A nanobody against a bacterial Knr4/Smi1-like domain-containing protein

A glycine, the one residue without a side chain, lies in a helix at the heart of this site on a bacterial Knr4/Smi1-like domain-containing protein. Leucines, glutamates and an arginine surround it, and a proline-bearing loop runs alongside.

Target sequence: MNDINELRNKYISLYDDVDGVSKDYLDKIEQDLKVKLPEDFREISRFYGGGDIGGKSIHSFVFSDPTNLLGETLRIREAVGLPNRMVVIAEEDMSVIVMDTENKPSIIWIDSVEVTKLDKQDFISKPDVWDDFSDFFNYLLDEEEEERNNI

Starting nanobody: EVQLLESGGGEVQPGGSLRLSCAASGFTVDSSIMSWYRQAPGKQREWVSTIFSSGVTLYAESVKGRFTISRDNAKNTLYLQMSSLRAEDTAVYYCARRPLLPSANLAGNGGDVWGQGTLVTVKP

Folding the sequences together gives this model.
């Protein structure tokens, strides 16, 4: 788990002053999904509410966009029976990133065709994984810095 | 054939109310993810509200507390009850069924089936 204060300082150095999300949005997500959001996710949400970072489009933690974290998780649950402990945090052209709110590694990045394998995790292609959201967020910040320093 | 048909649009005074309907055929609204979108002249289409098969509802911040999404399973119809209408609510309103597949549907603005739209005009 990364130091949240270091992550906040790094995020602020890359992005101008940003407000996080109010507790009410996180409480609705927990209530409607029947999950307990990890503490590091809650801490990062105090200064980051989703959006573009490190070449990824992370679903918004608020409900200003139809592809928000709550709505996309409910959609994937309805489509393929996503394990109820899991939250969909990003969906790319050919891949999906989920957060397992109960187990480690918590962050799992897989090919979209393997999304039905999330319960047993019997993947054909080796997934990219992170132990928790703070480690993944640090990865995204490092990717963002690298992108900005490239040409 | 899968179809959606909106109705109930019209002119309304500021602060007024209006109820939009979206009749569905070829599928059942209560087992689908159904949304309302709107498009004002010269603007991009924006999301308004969604109801999931579970009954969970979501609202854009601009309409939260003023608009209510609902459905009537017996009539296979989606509704949008609008109240406290403002000039900025003037738009063509569309109902849509959201796609279920994760990556194949990212290119759409959240819908794989769309209605024709119904115009709501809030007088200045």
């Amino acid at each position: 788990m990364n130091d949240i204060n270091e992550l906040r300082n790094k995020y602020i150095s890359l992005y101008d002053d940003v407000d996080g999300v109010s507790k009410d949005y996180l409480d609705k997500i927990e209530q409607d999904l029947k999950v307990k959001l990890p503490e590091d996710f809650r801490e990062i949400s105090r200064f980051y509410g989703g959006g573009d970072i490190g070449g990824k489009s992370i679903h918004s933690f608020v409900f200003s966009d139809p592809t928000n974290l709550l709505g996309e998780t409910l959609r994937i649950r309805e489509a393929v029976g996503l394990p109820n402990r899991m939250v969909v945090i990003a969906e790319e052209d050919m891949s999906v990133i989920v957060m397992d709110t109960e187990n480690k590694p918590s962050i799992i990045w897989i090919d979209s065709v393997e999304v039905t394998k999330l319960d047993k995790q019997d993947f054909i292609s080796k997934p990219d994984v992170w132990d928790d959201f703070s480690d993944f967020f640090n990865y995204l910040l490092d990717e963002e810095e690298e992108e900005r320093n490239n040409i | 054939e899968v179809q959606l048909l909106e109705s109930g649009g019209g002119e309304v005074q500021p602060g007024g109310s209006l109820r939009l309907s979206c009749a569905a055929s070829g599928f059942t609204v209560d087992s689908s993810i159904m949304s309302w979108y709107r498009q004002a002249p010269g603007k991009q289409r924006e999301w308004v509200s969604t109801i999931f098969s579970s009954g969970v509802t979501l609202y854009a911040e601009s309409v939260k507390g003023r608009f209510t999404i609902s459905r009537d399973n017996a009539k296979n119809t989606l509704y949008l009850q609008m109240s406290s209408l403002r000039a900025e609510d003037t738009a063509v309103y569309y109902c849509a069924r959201r796609p279920l597949l994760p990556s194949a549907n990212l290119a759409g603005n959240g819908g794989d089936v769309w209605g024709q739209g119904t115009l709501v005009t809030v007088k200045p």

All structures and outcomes here are computed rather than measured. Numbering is sequential along each chain and follows no antibody scheme.

At the start, binder CDR2 lies against target Leu70, Gly71, Leu74 and Glu78, while CDR3 meets target Glu72 and Arg75. Each step mutates the template, meaning the best design so far.

Problem 1. In the model, does Phe52Arg in CDR2 tighten or loosen the complex?

Solution. It loosens the modelled complex greatly. Binder Phe52 rests against target Gly71, Leu74 and Glu78, whereas the arginine variant finds no reliable binding position. A flexible, charged chain probably suits this largely nonpolar patch poorly.

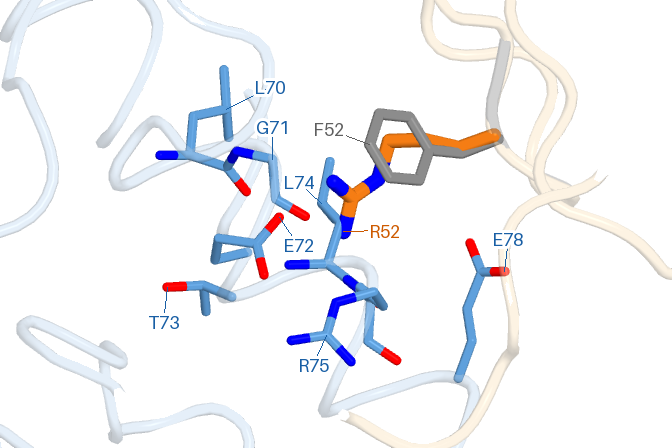
Phe52Arg overlaid on the earlier pose, with the old side chain gray, the new one orange, and target residues including Gly71, Leu74 and Glu78 blue. In every panel, a dashed line is a polar contact in that particular model; the discussion ignores those that don't recur across predictions.

Problem 2. Does Phe52Tyr give the target a stronger partner than the template?

Solution. Yes, a stronger predicted partner, which becomes the template. Tyrosine still covers target Gly71 and Leu74, though no longer Glu78. A flat ring plausibly fits the space above the glycine, but the contacts do not explain the gain.

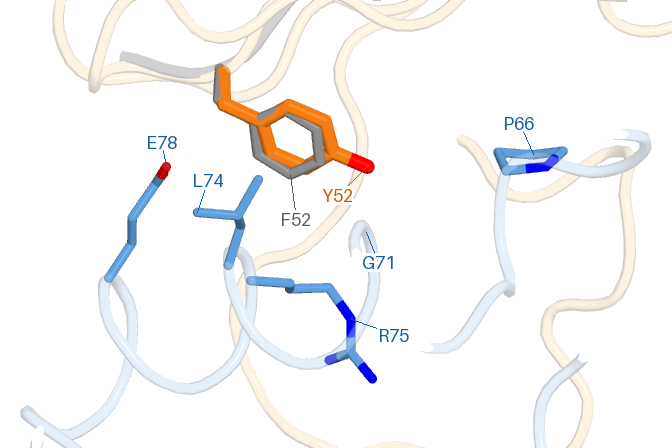
Phe52Tyr beside target Gly71, Leu74 and Glu78.

Problem 3. With Tyr52Ala and, in CDR3, Pro99Tyr, does the binder hold on as well as before?

Solution. No, its predicted hold is far weaker, and its placement uncertain. Alanine removes the ring covering target Gly71 and Leu74, while tyrosine replaces a rigid proline that only grazes target Arg75. Lost packing is a likely cause, though neither mutation is isolated.

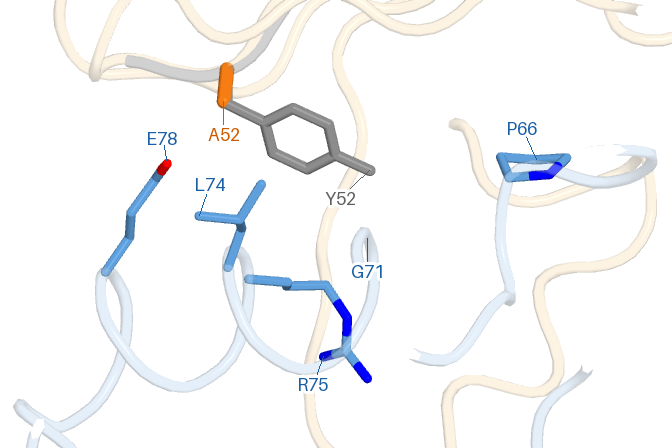
Tyr52Ala overlaid on the earlier pose, near target Gly71 and Leu74.

Problem 4. For Ser54Phe in CDR2 with Leu100Glu in CDR3, which way, if any, does binding move?

Solution. Predicted binding moves sharply downward, with no dependable pose. In the template, Ser54 brushes target Leu74, and Leu100 lies against target Glu78 and makes a backbone hydrogen bond to Arg75. The new glutamate may repel Glu78, or the phenylalanine may crowd the helix.

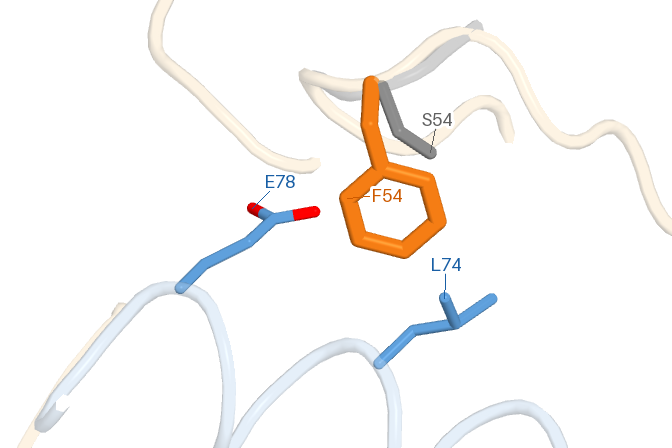
Ser54Phe overlaid on the earlier pose, near target Leu74 and Glu78.

Problem 5. With Ala107Leu and Gly108Glu in CDR3, is binding tighter or looser?

Solution. Neither; predicted binding is about the same, and the template stays. Binder Ala107 has no lasting contact, and Gly108 merely skims target Thr67. Neither replacement engages the target steadily, which may be why both are tolerated.

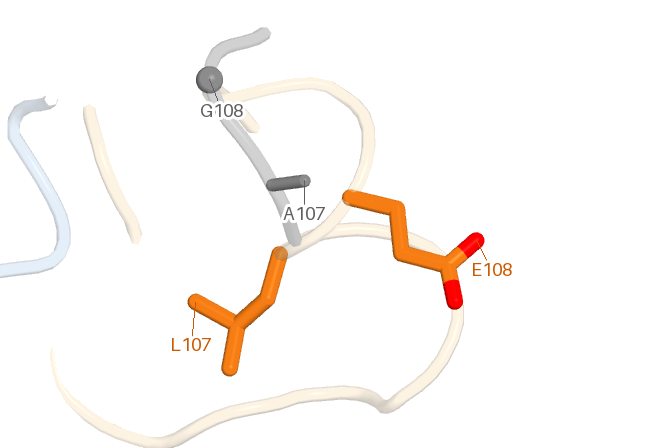
Ala107Leu and Gly108Glu, with the old binder overlaid on the new pose and no target residue close enough to draw.

Problem 6. Do Ile33Tyr in CDR1 and Pro102Phe in CDR3 tighten or loosen the complex?

Solution. They loosen the modelled complex severely, leaving its arrangement uncertain. Binder Ile33 leans on target Arg75, and Pro102 lightly touches target Arg75 and Glu91. Either new ring may be too bulky for the space around that arginine.

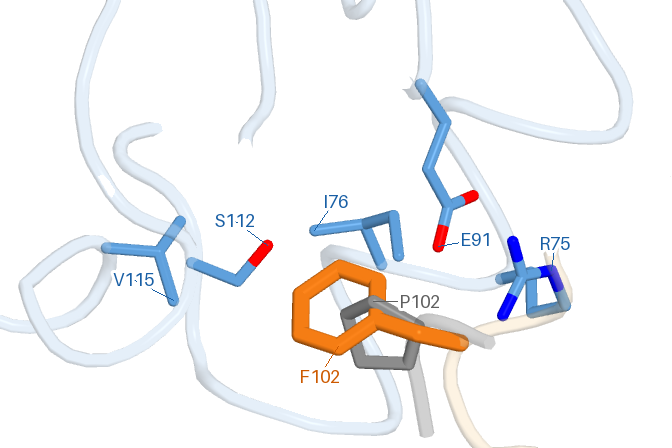
Pro102Phe near target Arg75, Ile76 and Glu91.

Problem 7. Does Leu101Glu in CDR3 give the target a stronger partner?

Solution. No, a roughly equivalent one in the model, so it is not kept. The leucine makes glancing contact with target Arg75 and Ala79, while the glutamate makes a backbone hydrogen bond to Arg75. Such a bond needs no particular side chain, which may explain the tolerance.

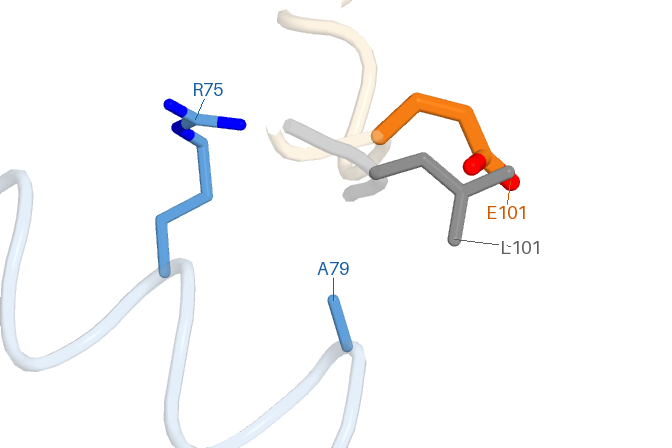
Leu101Glu beside target Arg75 and Ala79.

Problem 8. With Arg98Glu and Asn105Ser in CDR3, does the binder hold on as well?

Solution. No, it is predicted to hold less well. Binder Arg98, despite lying near the like charge of target Arg75, forms a salt bridge with target Glu72 and a hydrogen bond to the Pro66 backbone. Glutamate keeps neither, and hydrogen bonds from binder Thr57 and Glu61 to target Lys28 and Tyr25 also disappear. Binder position 105 has no steady contact either way, so the charge reversal is the likelier, though unproven, cause.

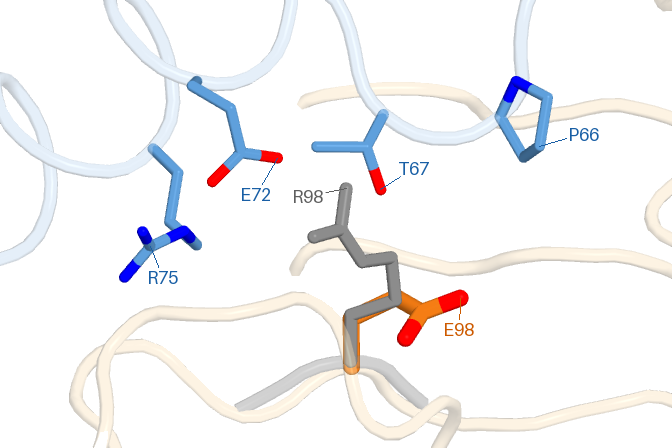
Arg98Glu near target Pro66, Glu72 and Arg75.

Problem 9. For Val56Arg in CDR2 with Ser103Glu in CDR3, what is the direction of any change?

Solution. Steeply downward for predicted binding, with no trustworthy placement. Binder Val56 nestles against target Asp32 and Leu74, while Ser103 has no regular partner. Arginine could in principle pair with Asp32 but may be too long to fit; the added glutamate could also contribute.

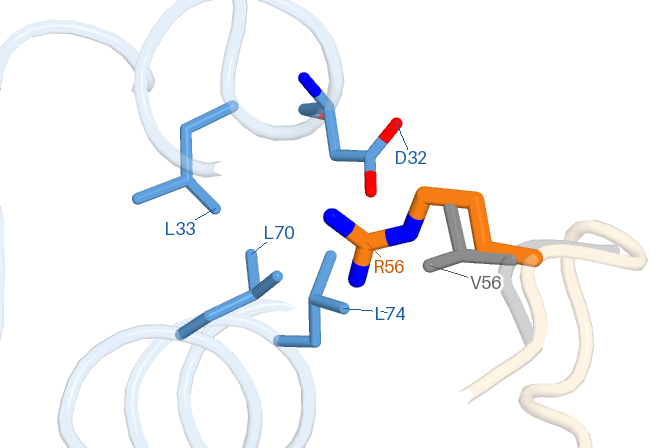
Val56Arg overlaid on the earlier pose, near target Asp32, Leu70 and Leu74.

Problem 10. Does the Val56Phe variant bind more tightly or more loosely?

Solution. Much more loosely, according to the model. Valine's fit against target Asp32 and Leu74 gives way to an unresolved pose. Since phenylalanine is also hydrophobic, the trouble is probably size or shape.

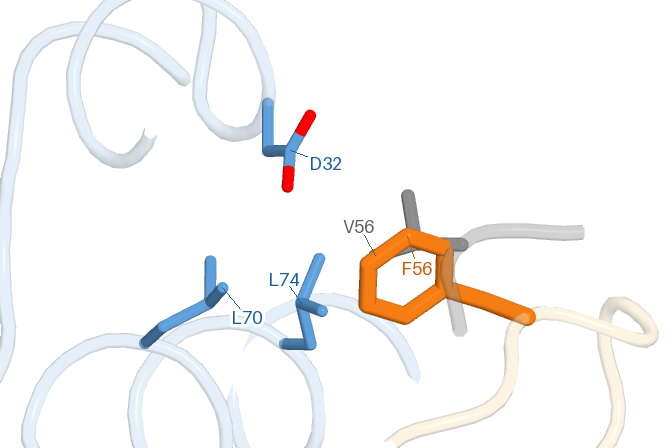
Val56Phe beside target Asp32, Leu70 and Leu74.

Problem 11. Do Ile33Gln and Tyr52Gln tighten or loosen the complex?

Solution. They loosen it greatly in the prediction, and no convincing pose emerges. Polar amides replace both the isoleucine on target Arg75 and the ring over target Gly71 and Leu74. Nonpolar packing presumably suffers, but the two effects cannot be separated.

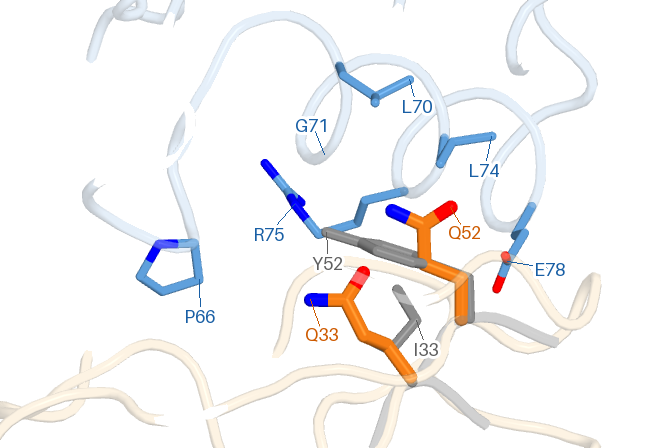
Ile33Gln and Tyr52Gln overlaid on the earlier pose, near target Gly71, Leu74 and Arg75.

Problem 12. Do Val56Ile and Gly108Pro give the target a stronger partner?

Solution. Yes, a stronger predicted partner, and both enter the template. Isoleucine keeps valine's contacts with target Asp32 and Leu74, and proline grazes target Glu72 instead of Thr67. Binder Tyr52 gains a hydrogen bond to the target Gly71 backbone, and binder Glu61 switches from target Tyr25 to Ser64. Binder Thr57 and Arg98 lose their hydrogen bonds to target Lys28 and Pro66. Fuller packing, a stiffer CDR3 or both may account for the gain.

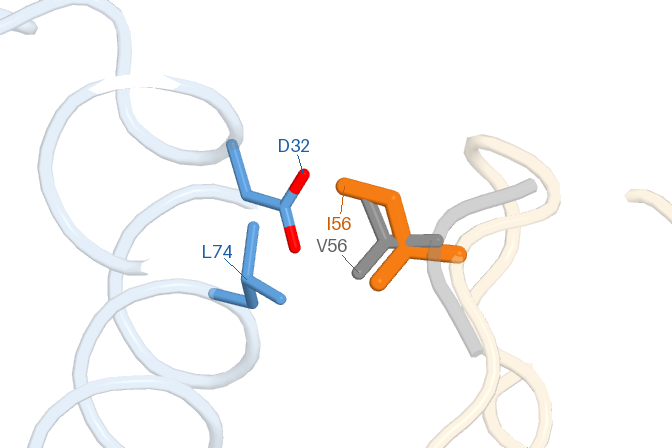
Val56Ile beside target Asp32 and Leu74.

Problem 13. With Ser32Leu in CDR1 and Tyr52Phe, does the binder hold on as well?

Solution. No, its computed hold is weaker. Phenylalanine covers target Gly71, Leu74 and Glu78 but lacks the hydroxyl that bonds to Gly71. Binder residue 32 only brushes target Glu78, before and after. This step alone cannot assign the loss to either mutation.

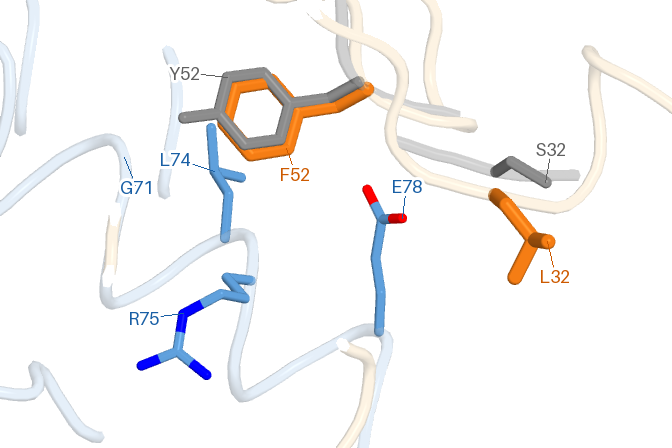
Ser32Leu and Tyr52Phe with target Gly71, Leu74 and Glu78.

Problem 14. For Leu58Pro in CDR2 with Leu100Ile, which way, if any, does binding move?

Solution. Far downward in the model, which cannot place the binder reliably. Binder Leu58 sits against target Phe63, and binder Leu100 against target Glu78 and Ala79. Proline may distort the CDR2 strand, and isoleucine's branch near the backbone may fit the helix poorly.

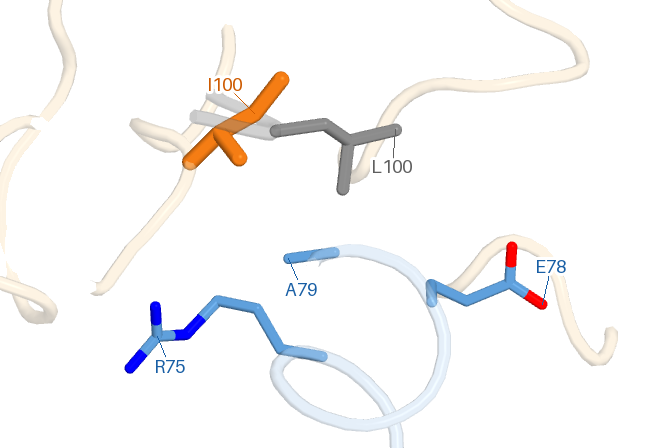
Leu100Ile near target Arg75, Glu78 and Ala79.

Problem 15. With Leu100Arg and Ala107Asp, is binding tighter or looser?

Solution. Predicted binding is looser. Arginine keeps leucine's contact with target Ala79 but loses Glu78, forming no salt bridge despite the opposite charge. Binder position 107 still has no steady contact, so the lost leucine packing seems the likelier explanation.

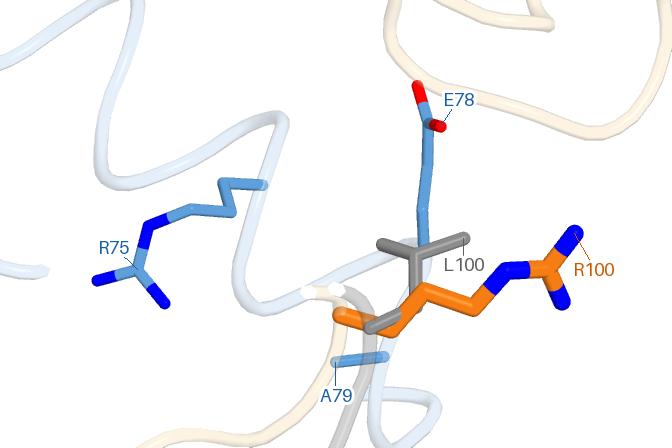
Leu100Arg near target Arg75, Glu78 and Ala79.

Problem 16. With Tyr52Phe alone, does the binder hold on as well?

Solution. Yes, about as well in the prediction, and the template keeps tyrosine. The ring still covers target Gly71 and Leu74, so the lost hydrogen bond appears to matter little here, and tyrosine's advantage in step 2 may depend on its surroundings. The loss in step 13 now points to Ser32Leu, alone or in combination.

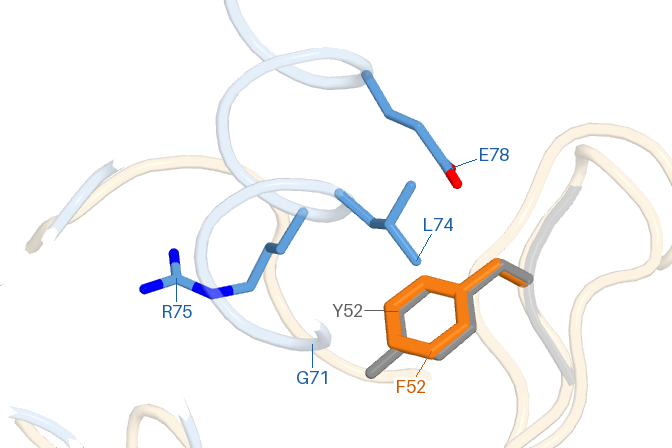
Tyr52Phe beside target Gly71 and Leu74.

Problem 17. Do Tyr52Trp and Pro102Gly tighten or loosen the complex?

Solution. They tighten the modelled complex, and both are kept. Tryptophan preserves the hydrogen bond to the target Gly71 backbone and spreads beyond Gly71 and Leu74 to Pro66 and Glu78. Binder Thr50 now meets target Pro66, and binder Leu58 reaches target Lys28 and Leu70, while binder Ile33 and Glu61 let go of target Glu78 and Ser64. The broader ring plausibly helps, although the glycine, which like the proline has no steady contact, could act through loop shape.

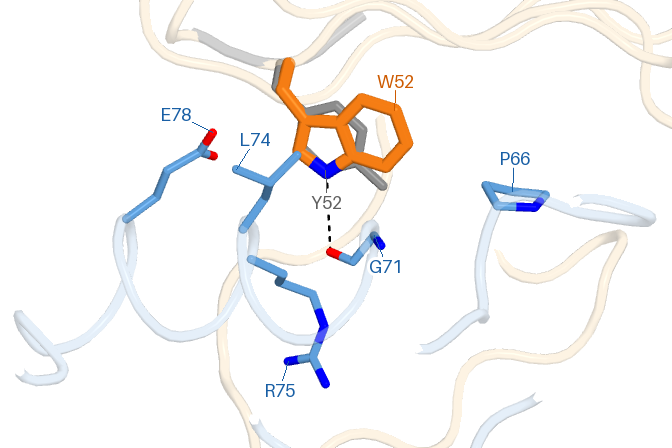
Tyr52Trp with target Pro66, Gly71, Leu74 and Glu78.

The best design of the series carries Phe52Trp, Val56Ile, Pro102Gly and Gly108Pro. It is predicted to bind far better than the start, with a confidently modelled interface.

Final sequence: EVQLLESGGGEVQPGGSLRLSCAASGFTVDSSIMSWYRQAPGKQREWVSTIWSSGITLYAESVKGRFTISRDNAKNTLYLQMSSLRAEDTAVYYCARRPLLGSANLAPNGGDVWGQGTLVTVKP

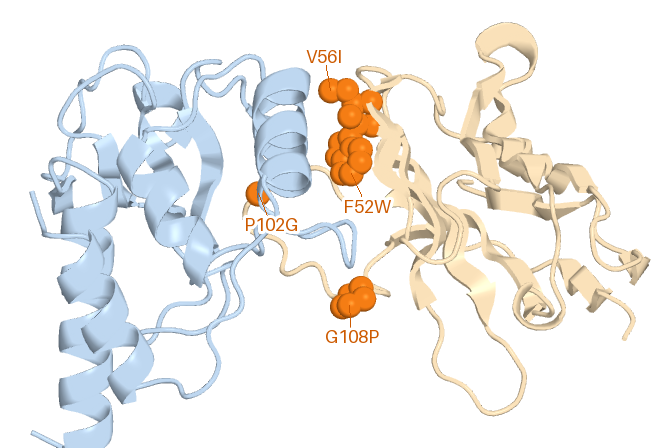
The whole final complex, with the target pale blue, the binder pale orange and side chains that differ from the start as orange spheres.

The predictions favor an aromatic ring at binder position 52 over target Gly71 and Leu74, with tryptophan in the best design. They favor a compact, branched side chain at 56 against target Asp32 and Leu74, and aliphatic residues nearby: Ile33 on target Arg75, Leu58 on target Lys28, Phe63 and Leu70, and Leu100 on target Glu78. Binder Arg98 supplies a positive charge for target Glu72. Three binder residues that are never varied also carry the interface: framework Trp47 covers target Ser64 to Pro66, while Ser53 and Glu61 hydrogen-bond to target Glu78 and Tyr25, respectively.

In the binder, the predictions most directly disfavor arginine at 52 and phenylalanine at 56. With less certainty, because the mutations come in pairs, they also argue against alanine or glutamine at 52, arginine at 56, added bulk at 32 or 54, proline at 58, a negative charge at 98, and replacing Ile33 or Leu100.